Designing a minibinder for the Pathogenicity locus protein

Target, Pathogenicity locus: MKKNIDYELTVAEKQTLKQQKVSQKMLRDYAPDEIAAMLAASPQRSKELHALAEFQSIPSLGIGFAKELMAQGYYSLDELKGRSPVELFDAYEKHCNCWADPCVEDSYRLLTHYIEHRDESKRWWNFTAERKAYREKYGFPPDRPTRAWHETGLFPKMESYKEKLEGK

Starting binder: MTKEEFERVVEELARAAVELSGGKYSEEEYKELLREFFKDPDHLGYLAYKYALNGGITEDTVYNVYEALMEKLAKR

Backbone model:
């Protein structure tokens, strides 16, 4: 089943698509190359659109996770091949200078599993037990940030589900 | 996440569940199933995180909660 991809379009981009009679619900019918063409996207924006599509192709991983990968400089699954999910998550926390909700580590464990196996049957919550066992046994790096994710102001707002259903 | 915010989110998730399931259960029945589902601290933690991140619930969170709920119900 084809997953809806959130491209986090700007107001200007939404207006451009509206003028072309393409609604946000219709975006799933278009490849990222086609969307980039409709938007006359810059090379950098086209790179972002492709990354958003590629990262969100993994079941249960959404726009927020994809944006955090791009913020760390990752724009493709190939760039992440062979990486340790624990090292990626620990680096993410250092990048943010905060500790994150444990579901974020579960998402990295799904990410690396998917890259290695292309296993579409897994969701991030299928890795919770593995993550708990690992952290119970080995803990976290001694330099783990002590500041909570909700104390930083670093996490961007995203369009709410209610607003998306209303065509906004 | 405040108690009021949680109940509003549960209402939103239940409405989505009715639509996604084709009405297998009523909205009120899904609310009760979701309240039970979120007694698990892993599930509630995820929800609170996503809500704080977005000031609300995104489409991916709706689908993930629904799928995880259906998976749990199927294992009974």
């Amino acid at each position: 089943m084809k997953k809806n991809i959130d491209y986090e379009l700007t107001v200007a981009e939404k207006q451009t698509l509206k003028q072309q009679k393409v609604s946000q619900k219709m975006l799933r019918d278009y490849a990222p190359d086609e969307i980039a063409a409709m938007l006359a996207a810059s090379p950098q924006r086209s790179k972002e659109l492709h990354a958003l599509a590629e990262f969100q192709s993994i079941p249960s991983l959404g726009i927020g996770f994809a944006k955090e990968l791009m913020a760390q400089g990752y724009y493709s699954l190939d760039e992440l091949k062979g990486r340790s999910p624990v090292e990626l998550f620990d680096a993410y926390e250092k990048h943010c200078n905060c500790w994150a909700d444990p579901c974020v580590e579960d998402s990295y464990r799904l990410l690396t599993h998917y890259i290695e196996h292309r296993d579409e049957s897994k969701r991030w919550w299928n890795f919770t037990a593995e993550r708990k066992a690992y952290r119970e046994k080995y803990g976290f790096p001694p330099d783990r940030p002590t500041r909570a994710w909700h104390e930083t102001g670093l996490f961007p707002k995203m369009e709410s589900y209610k607003e998306k259903l209303e065509g906004k | 996440m405040t108690k009021e915010e949680f109940e509003r989110v549960v209402e939103e998730l239940a409405r989505a569940a009715v639509e996604l399931s084709g009405g297998k259960y009523s909205e009120e029945e899904y609310k009760e199933l979701l309240r039970e589902f979120f007694k698990d601290p892993d599930h509630l933690g995820y929800l609170a995180y996503k809500y704080a991140l977005n000031g609300g619930i995104t489409e991916d969170t709706v689908y993930n909660v629904y799928e995880a709920l259906m998976e749990k119900l199927a294992k009974r």

All structures and binding outcomes here are computed, and none is measured.

Step 1. What does Glu12Asp/Asn54Trp/Asn64Lys do to the starting binder? Prediction: It greatly impairs binding, and the start remains the parent sequence. Of these residues, only Asn64 in helix 4 has steady contacts, hydrogen bonding to the backbone of target Ser60 and lying against Trp125. Lysine may fit poorly there, but the variant cannot be placed reliably and the three changes are not separated.

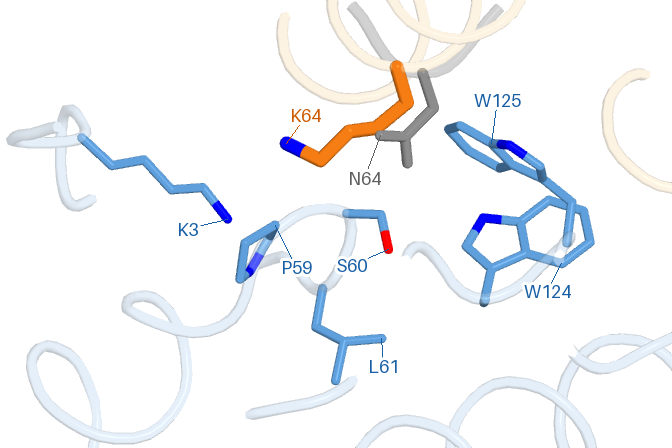
Asn64Lys, with the old side chain gray, the new one orange, and target residues including Ser60 and Trp125 blue. Only one of the repeated predictions is pictured each time, with dashes for its possible hydrogen bonds; a bond that most other predictions lack is treated as absent in the text.

Step 2. How does Asp42Trp/Ile57Leu/Thr58Asn fare? Prediction: The calculation strongly disfavors it, so it is dropped. Tryptophan cannot make the salt bridge that Asp42 in helix 3 forms with target Lys132. That is a plausible cause, since binder loop residue Ile57 only grazes target Tyr161 and Thr58 has no lasting contact, but no dependable structure emerges to check it.

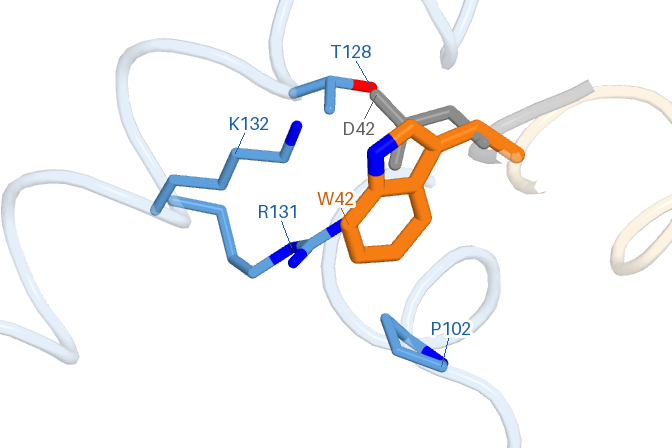
Asp42Trp with target Thr128, Arg131 and Lys132.

Step 3. What follows from Gly45Lys/Ala48Gln/Val62Ile? Prediction: This is a better predicted binder and becomes the parent sequence. In helix 3, Lys45 brushes target Asp101, as glycine did, and also Pro102, while Gln48 gives up a faint contact with target Trp149. Position 62 stays off the interface. The binder shifts, its Glu71 gaining a hydrogen bond to target Asn126 and its Asp60 leaving target Gly62. No single change can be credited.

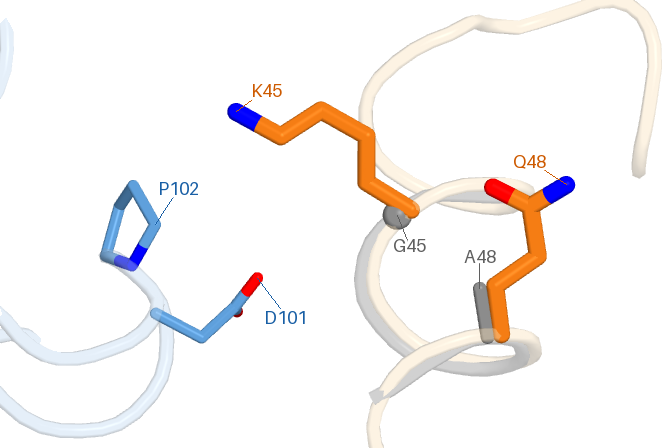
Gly45Lys/Ala48Gln with target Asp101 and Pro102.

Step 4. Does Tyr49His/Asn64Glu/Glu71Asp help or hurt? Prediction: The variant is expected to bind far worse and is set aside. In the parent sequence, Tyr49 nestles among target Asp101, Cys103, Val104 and Trp149, Asn64 bonds to target Ser60, and Glu71 hydrogen bonds to target Trp125 and Asn126. Shorter side chains at 49 and 71 and a charge at 64 could disturb all three sites, though the variant's placement is uncertain.

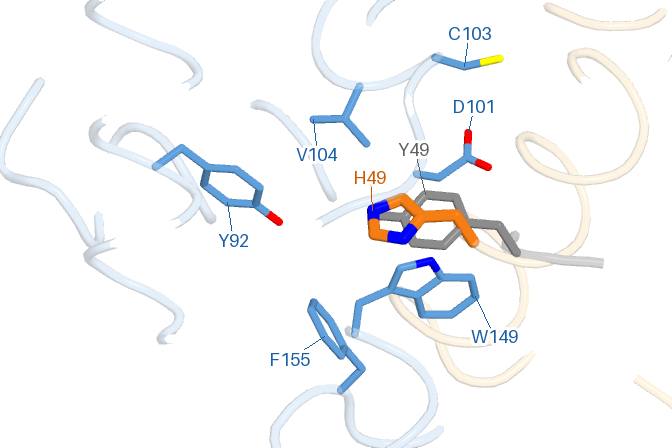
Tyr49His with target Asp101, Cys103, Val104 and Trp149.

Step 5. What about Lys45Gly/Tyr49Arg/Leu53Lys? Prediction: Binding is about unchanged, and the parent sequence stays. Arg49 keeps most of tyrosine's neighbors and adds a salt bridge to target Asp101, which Gly45 still skims. Lys53 rests on target Phe155 as leucine did. As the binder moves, its Asp42 reaches target Arg131 but its Ala52 leaves target Trp149, so gains and losses may cancel.

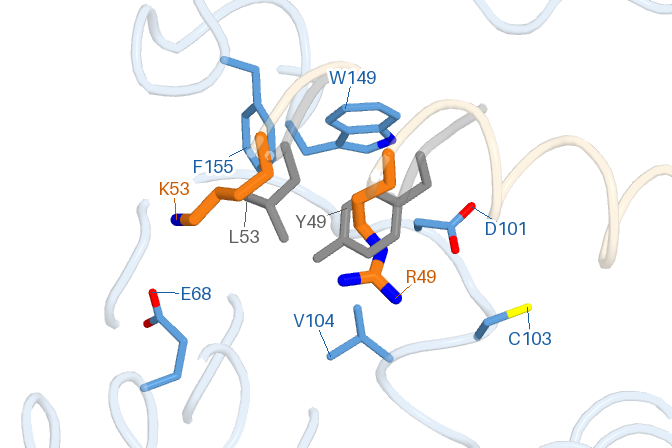
Tyr49Arg/Leu53Lys with target Asp101, Trp149 and Phe155.

Step 6. What is the effect of His43Met? Prediction: The change improves binding and is carried forward. Histidine at this helix 3 position has no steady partner, whereas methionine settles against target Trp124. Its flexible, nonpolar side chain probably suits the indole ring. Nearby, binder Asp42 gains contact with target Thr128, and binder Lys45 forms a salt bridge with target Asp101.

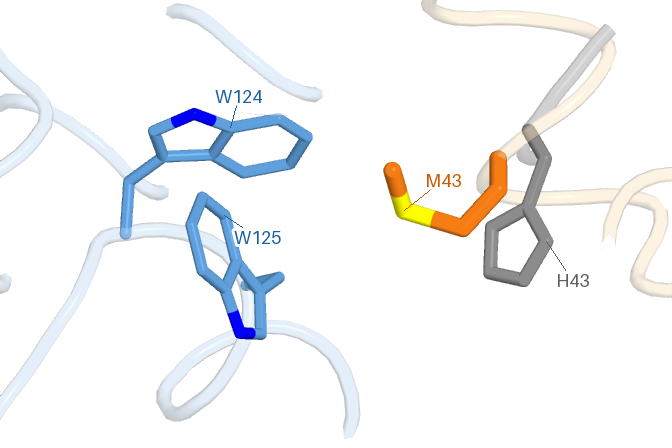
His43Met with target Trp124 and Trp125.

Step 7. How does the binder respond to Glu5Ala? Prediction: It binds about as well as before, and the change is not kept. Although the binder shifts, neither side chain at this helix 1 position holds on to the target, which fits the neutral result.

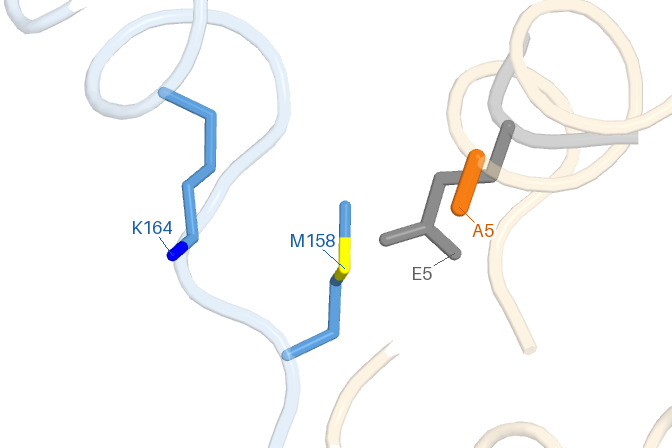
Glu5Ala with target Met158 and Lys164.

Step 8. What happens with Asn64Tyr? Prediction: The change is computed to be highly unfavorable and is discarded. Asparagine's compact amide bonds to the target Ser60 backbone beside Trp125, and with tyrosine no convincing bound arrangement is found. The ring is probably too bulky to reproduce that geometry. This isolated change suggests that replacing Asn64 also contributes to the losses in steps 1 and 4.

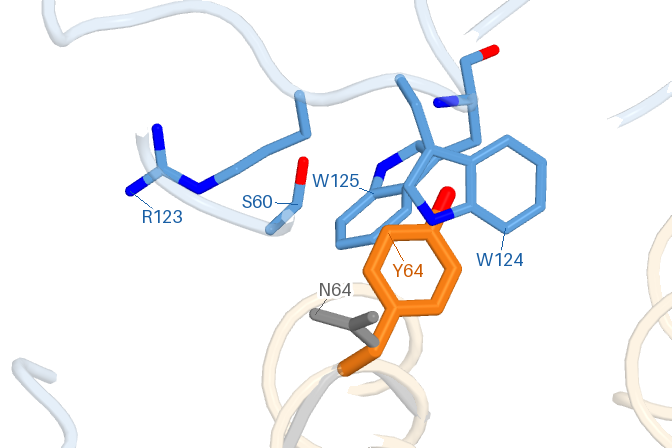
Asn64Tyr laid onto the parent's pose, with target Ser60, Trp124 and Trp125.

Step 9. Where does Glu5Asp/Tyr46Gln/Ala52Glu lead? Prediction: The result is a much poorer predicted binder, so the parent sequence stands. In helix 3, Gln46 still meets target Cys103 and Trp124, while Glu52 keeps target Trp149 but loses Met158. Position 5 remains uninvolved, and binder Met43 gains target Trp125. These contacts hardly explain so large a drop, although polar side chains may be poor partners for the tryptophans.

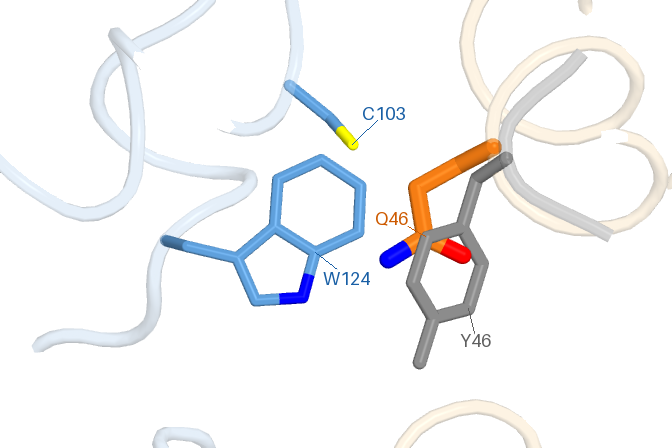
Tyr46Gln with target Cys103 and Trp124.

Step 10. How does Leu53Met/Gly55Asp/Glu67Thr compare with the parent sequence? Prediction: It binds much worse and is not adopted. Met53 retains target Phe155, and loop position 55, previously free, gains salt bridges to target Lys157 and Lys164. In helix 4, however, Thr67 keeps target Trp125 but loses glutamate's salt bridge to Arg123. Bridges from binder Lys45 and Asp60 to target Asp101 and Lys3, respectively, also vanish. The new charge pairs apparently cannot compensate.

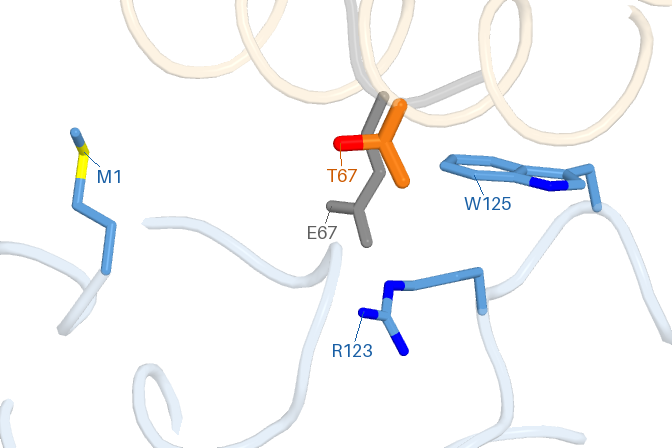
Glu67Thr with target Met1, Arg123 and Trp125.

Step 11. What does the calculation make of Asp42Ser/Tyr66Phe/Glu67Ile? Prediction: The set is heavily disfavored and left behind. It removes the carboxylates that pair with target Lys132 and Arg123, along with the hydroxyl of binder Tyr66, a residue lying against target Met1. Losing those salt bridges is a reasonable explanation, but there is no trustworthy model of the new contacts.

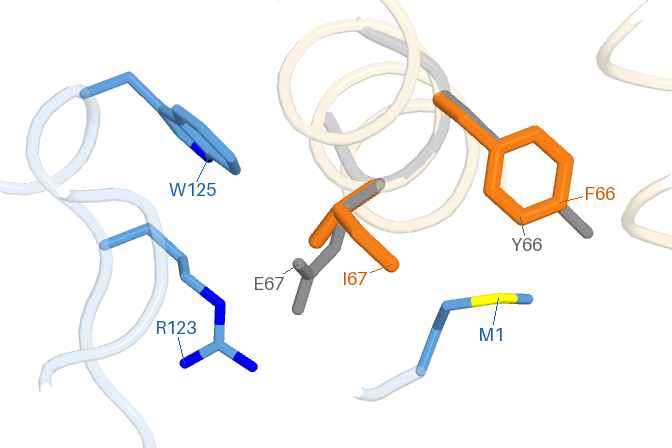
Tyr66Phe/Glu67Ile laid onto the parent's pose, with target Met1, Arg123 and Trp125.

Step 12. What comes of Gln48Thr/Leu53Ile/Gly55Tyr? Prediction: These changes severely impair binding and are dropped. In the parent sequence, Gln48 now leans on target Tyr161 and Leu53 on target Phe155, while Gly55 has no regular partner. Beta-branched threonine and isoleucine might strain helix 3, or the loop might need glycine's flexibility. Without a reliable complex, the cause stays open.

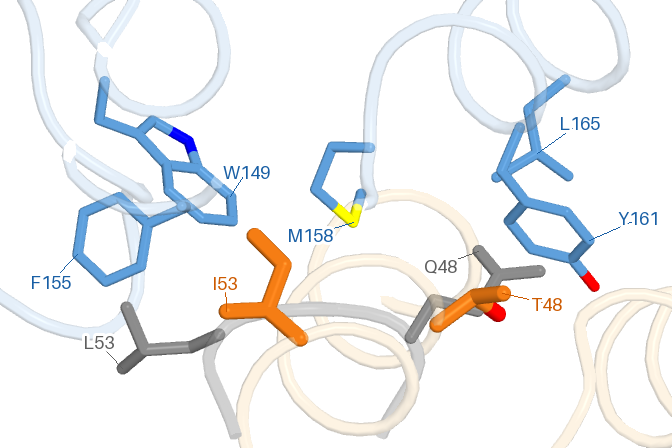
Gln48Thr/Leu53Ile with target Phe155, Met158 and Tyr161.

Step 13. How does Ala52Tyr turn out? Prediction: The change is computed to be roughly neutral, and alanine is retained. Its methyl group fits against target Trp149 and Met158, whereas tyrosine only grazes Trp149. A larger side chain seems tolerated here without adding useful packing.

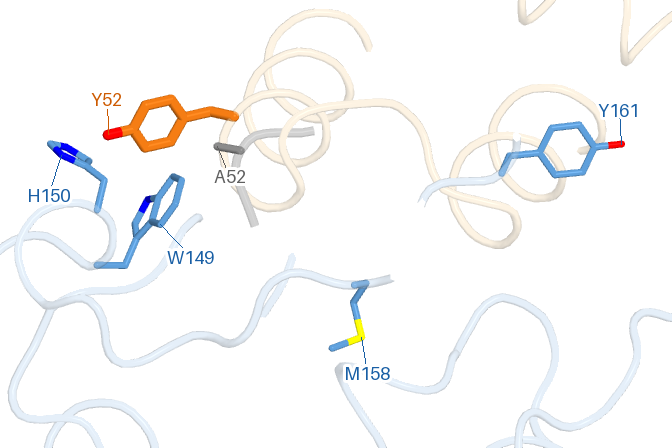
Ala52Tyr with target Trp149, His150 and Met158.

Step 14. What does Lys45Gly/Lys50Met/Asp60Leu do? Prediction: It is favored by the calculation and gives the new parent sequence. Leu60 in helix 4 trades a salt bridge with target Lys3 for packing against Lys3 and Ser60. Gly45 gives up the bridge to target Asp101, and position 50 stays out of contact. The binder resettles, with its Asp42, Gln48 and Ala52 gaining target Arg131, Met158 and Phe155, respectively. A better overall fit may outweigh the lost bridges, but each change's share is unknown.

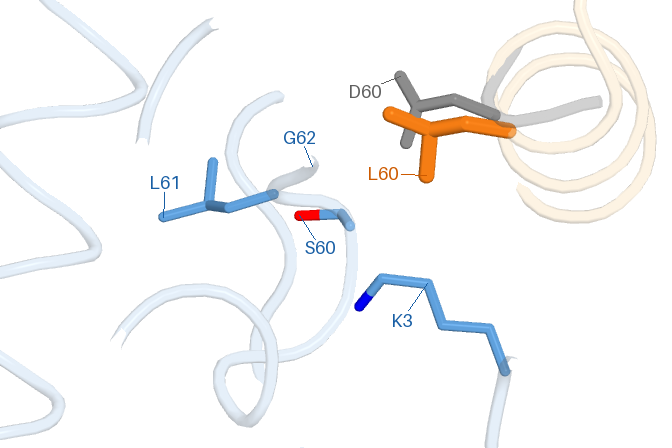
Asp60Leu with target Lys3, Ser60, Leu61 and Gly62.

Step 15. What results from Lys3Gln/Tyr46Trp/Glu71Leu in the binder? Prediction: The variant binds far worse and is not kept. Position 3 remains away from the target, and Trp46 preserves tyrosine's contacts with target Cys103 and Trp124. Leu71 loses the hydrogen bonds to target Trp125 and Asn126, scarcely reaching the former. In the shifted complex, binder Tyr49 gains a hydrogen bond to target Tyr92, while binder Gln48 leaves target Met158 and Tyr161. The lost Glu71 bonds are a plausible cause, though not tested alone.

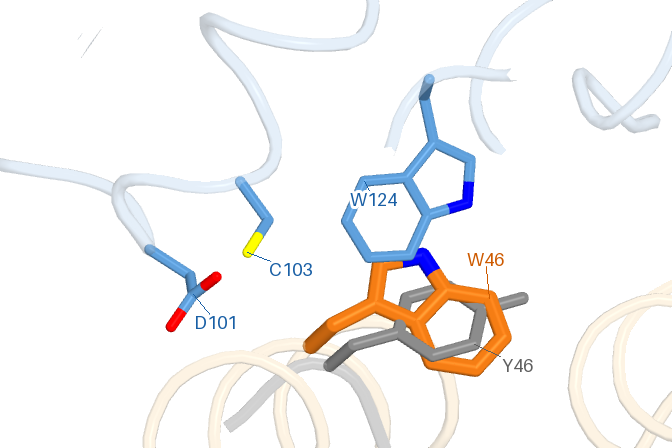
Tyr46Trp with target Asp101, Cys103 and Trp124.

The best design comes from step 14. It carries His43Met/Ala48Gln/Lys50Met/Asp60Leu/Val62Ile and is predicted to bind far better than the start, with a confidently modelled interface.

Final binder: MTKEEFERVVEELARAAVELSGGKYSEEEYKELLREFFKDPDMLGYLQYMYALNGGITELTIYNVYEALMEKLAKR

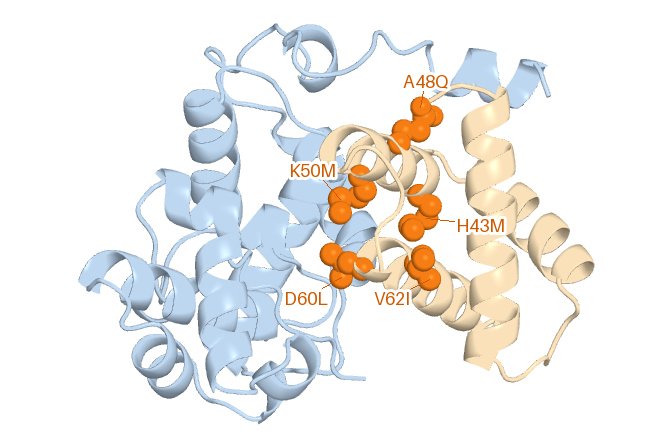
The final complex, with the target pale blue, the binder pale orange, and side chains that differ from the start as orange spheres.

The predictions favor an interface carried by binder helices 3 and 4. On helix 3, they favor nonpolar or aromatic side chains against the target's rings: Met43 and Tyr46 on Trp124, Tyr49 and Ala52 on Trp149, and Leu53 on Phe155. Only Met43 has its benefit isolated, and long basic residues at 49 and 53 appear tolerated. On helix 4, Leu60 against target Lys3 and Ser60 belongs to a favored combination.

The favored polar anchors are a small amide at binder position 64 for the target Ser60 backbone, aspartate at 42 for target Arg131 and Lys132, glutamate at 67 for target Arg123, and glutamate at 71 for target Trp125 and Asn126. The calculations argue most directly against a bulky ring at 64. On the evidence of combined changes, they also disfavor removing those acids or replacing Tyr46 or Gly55.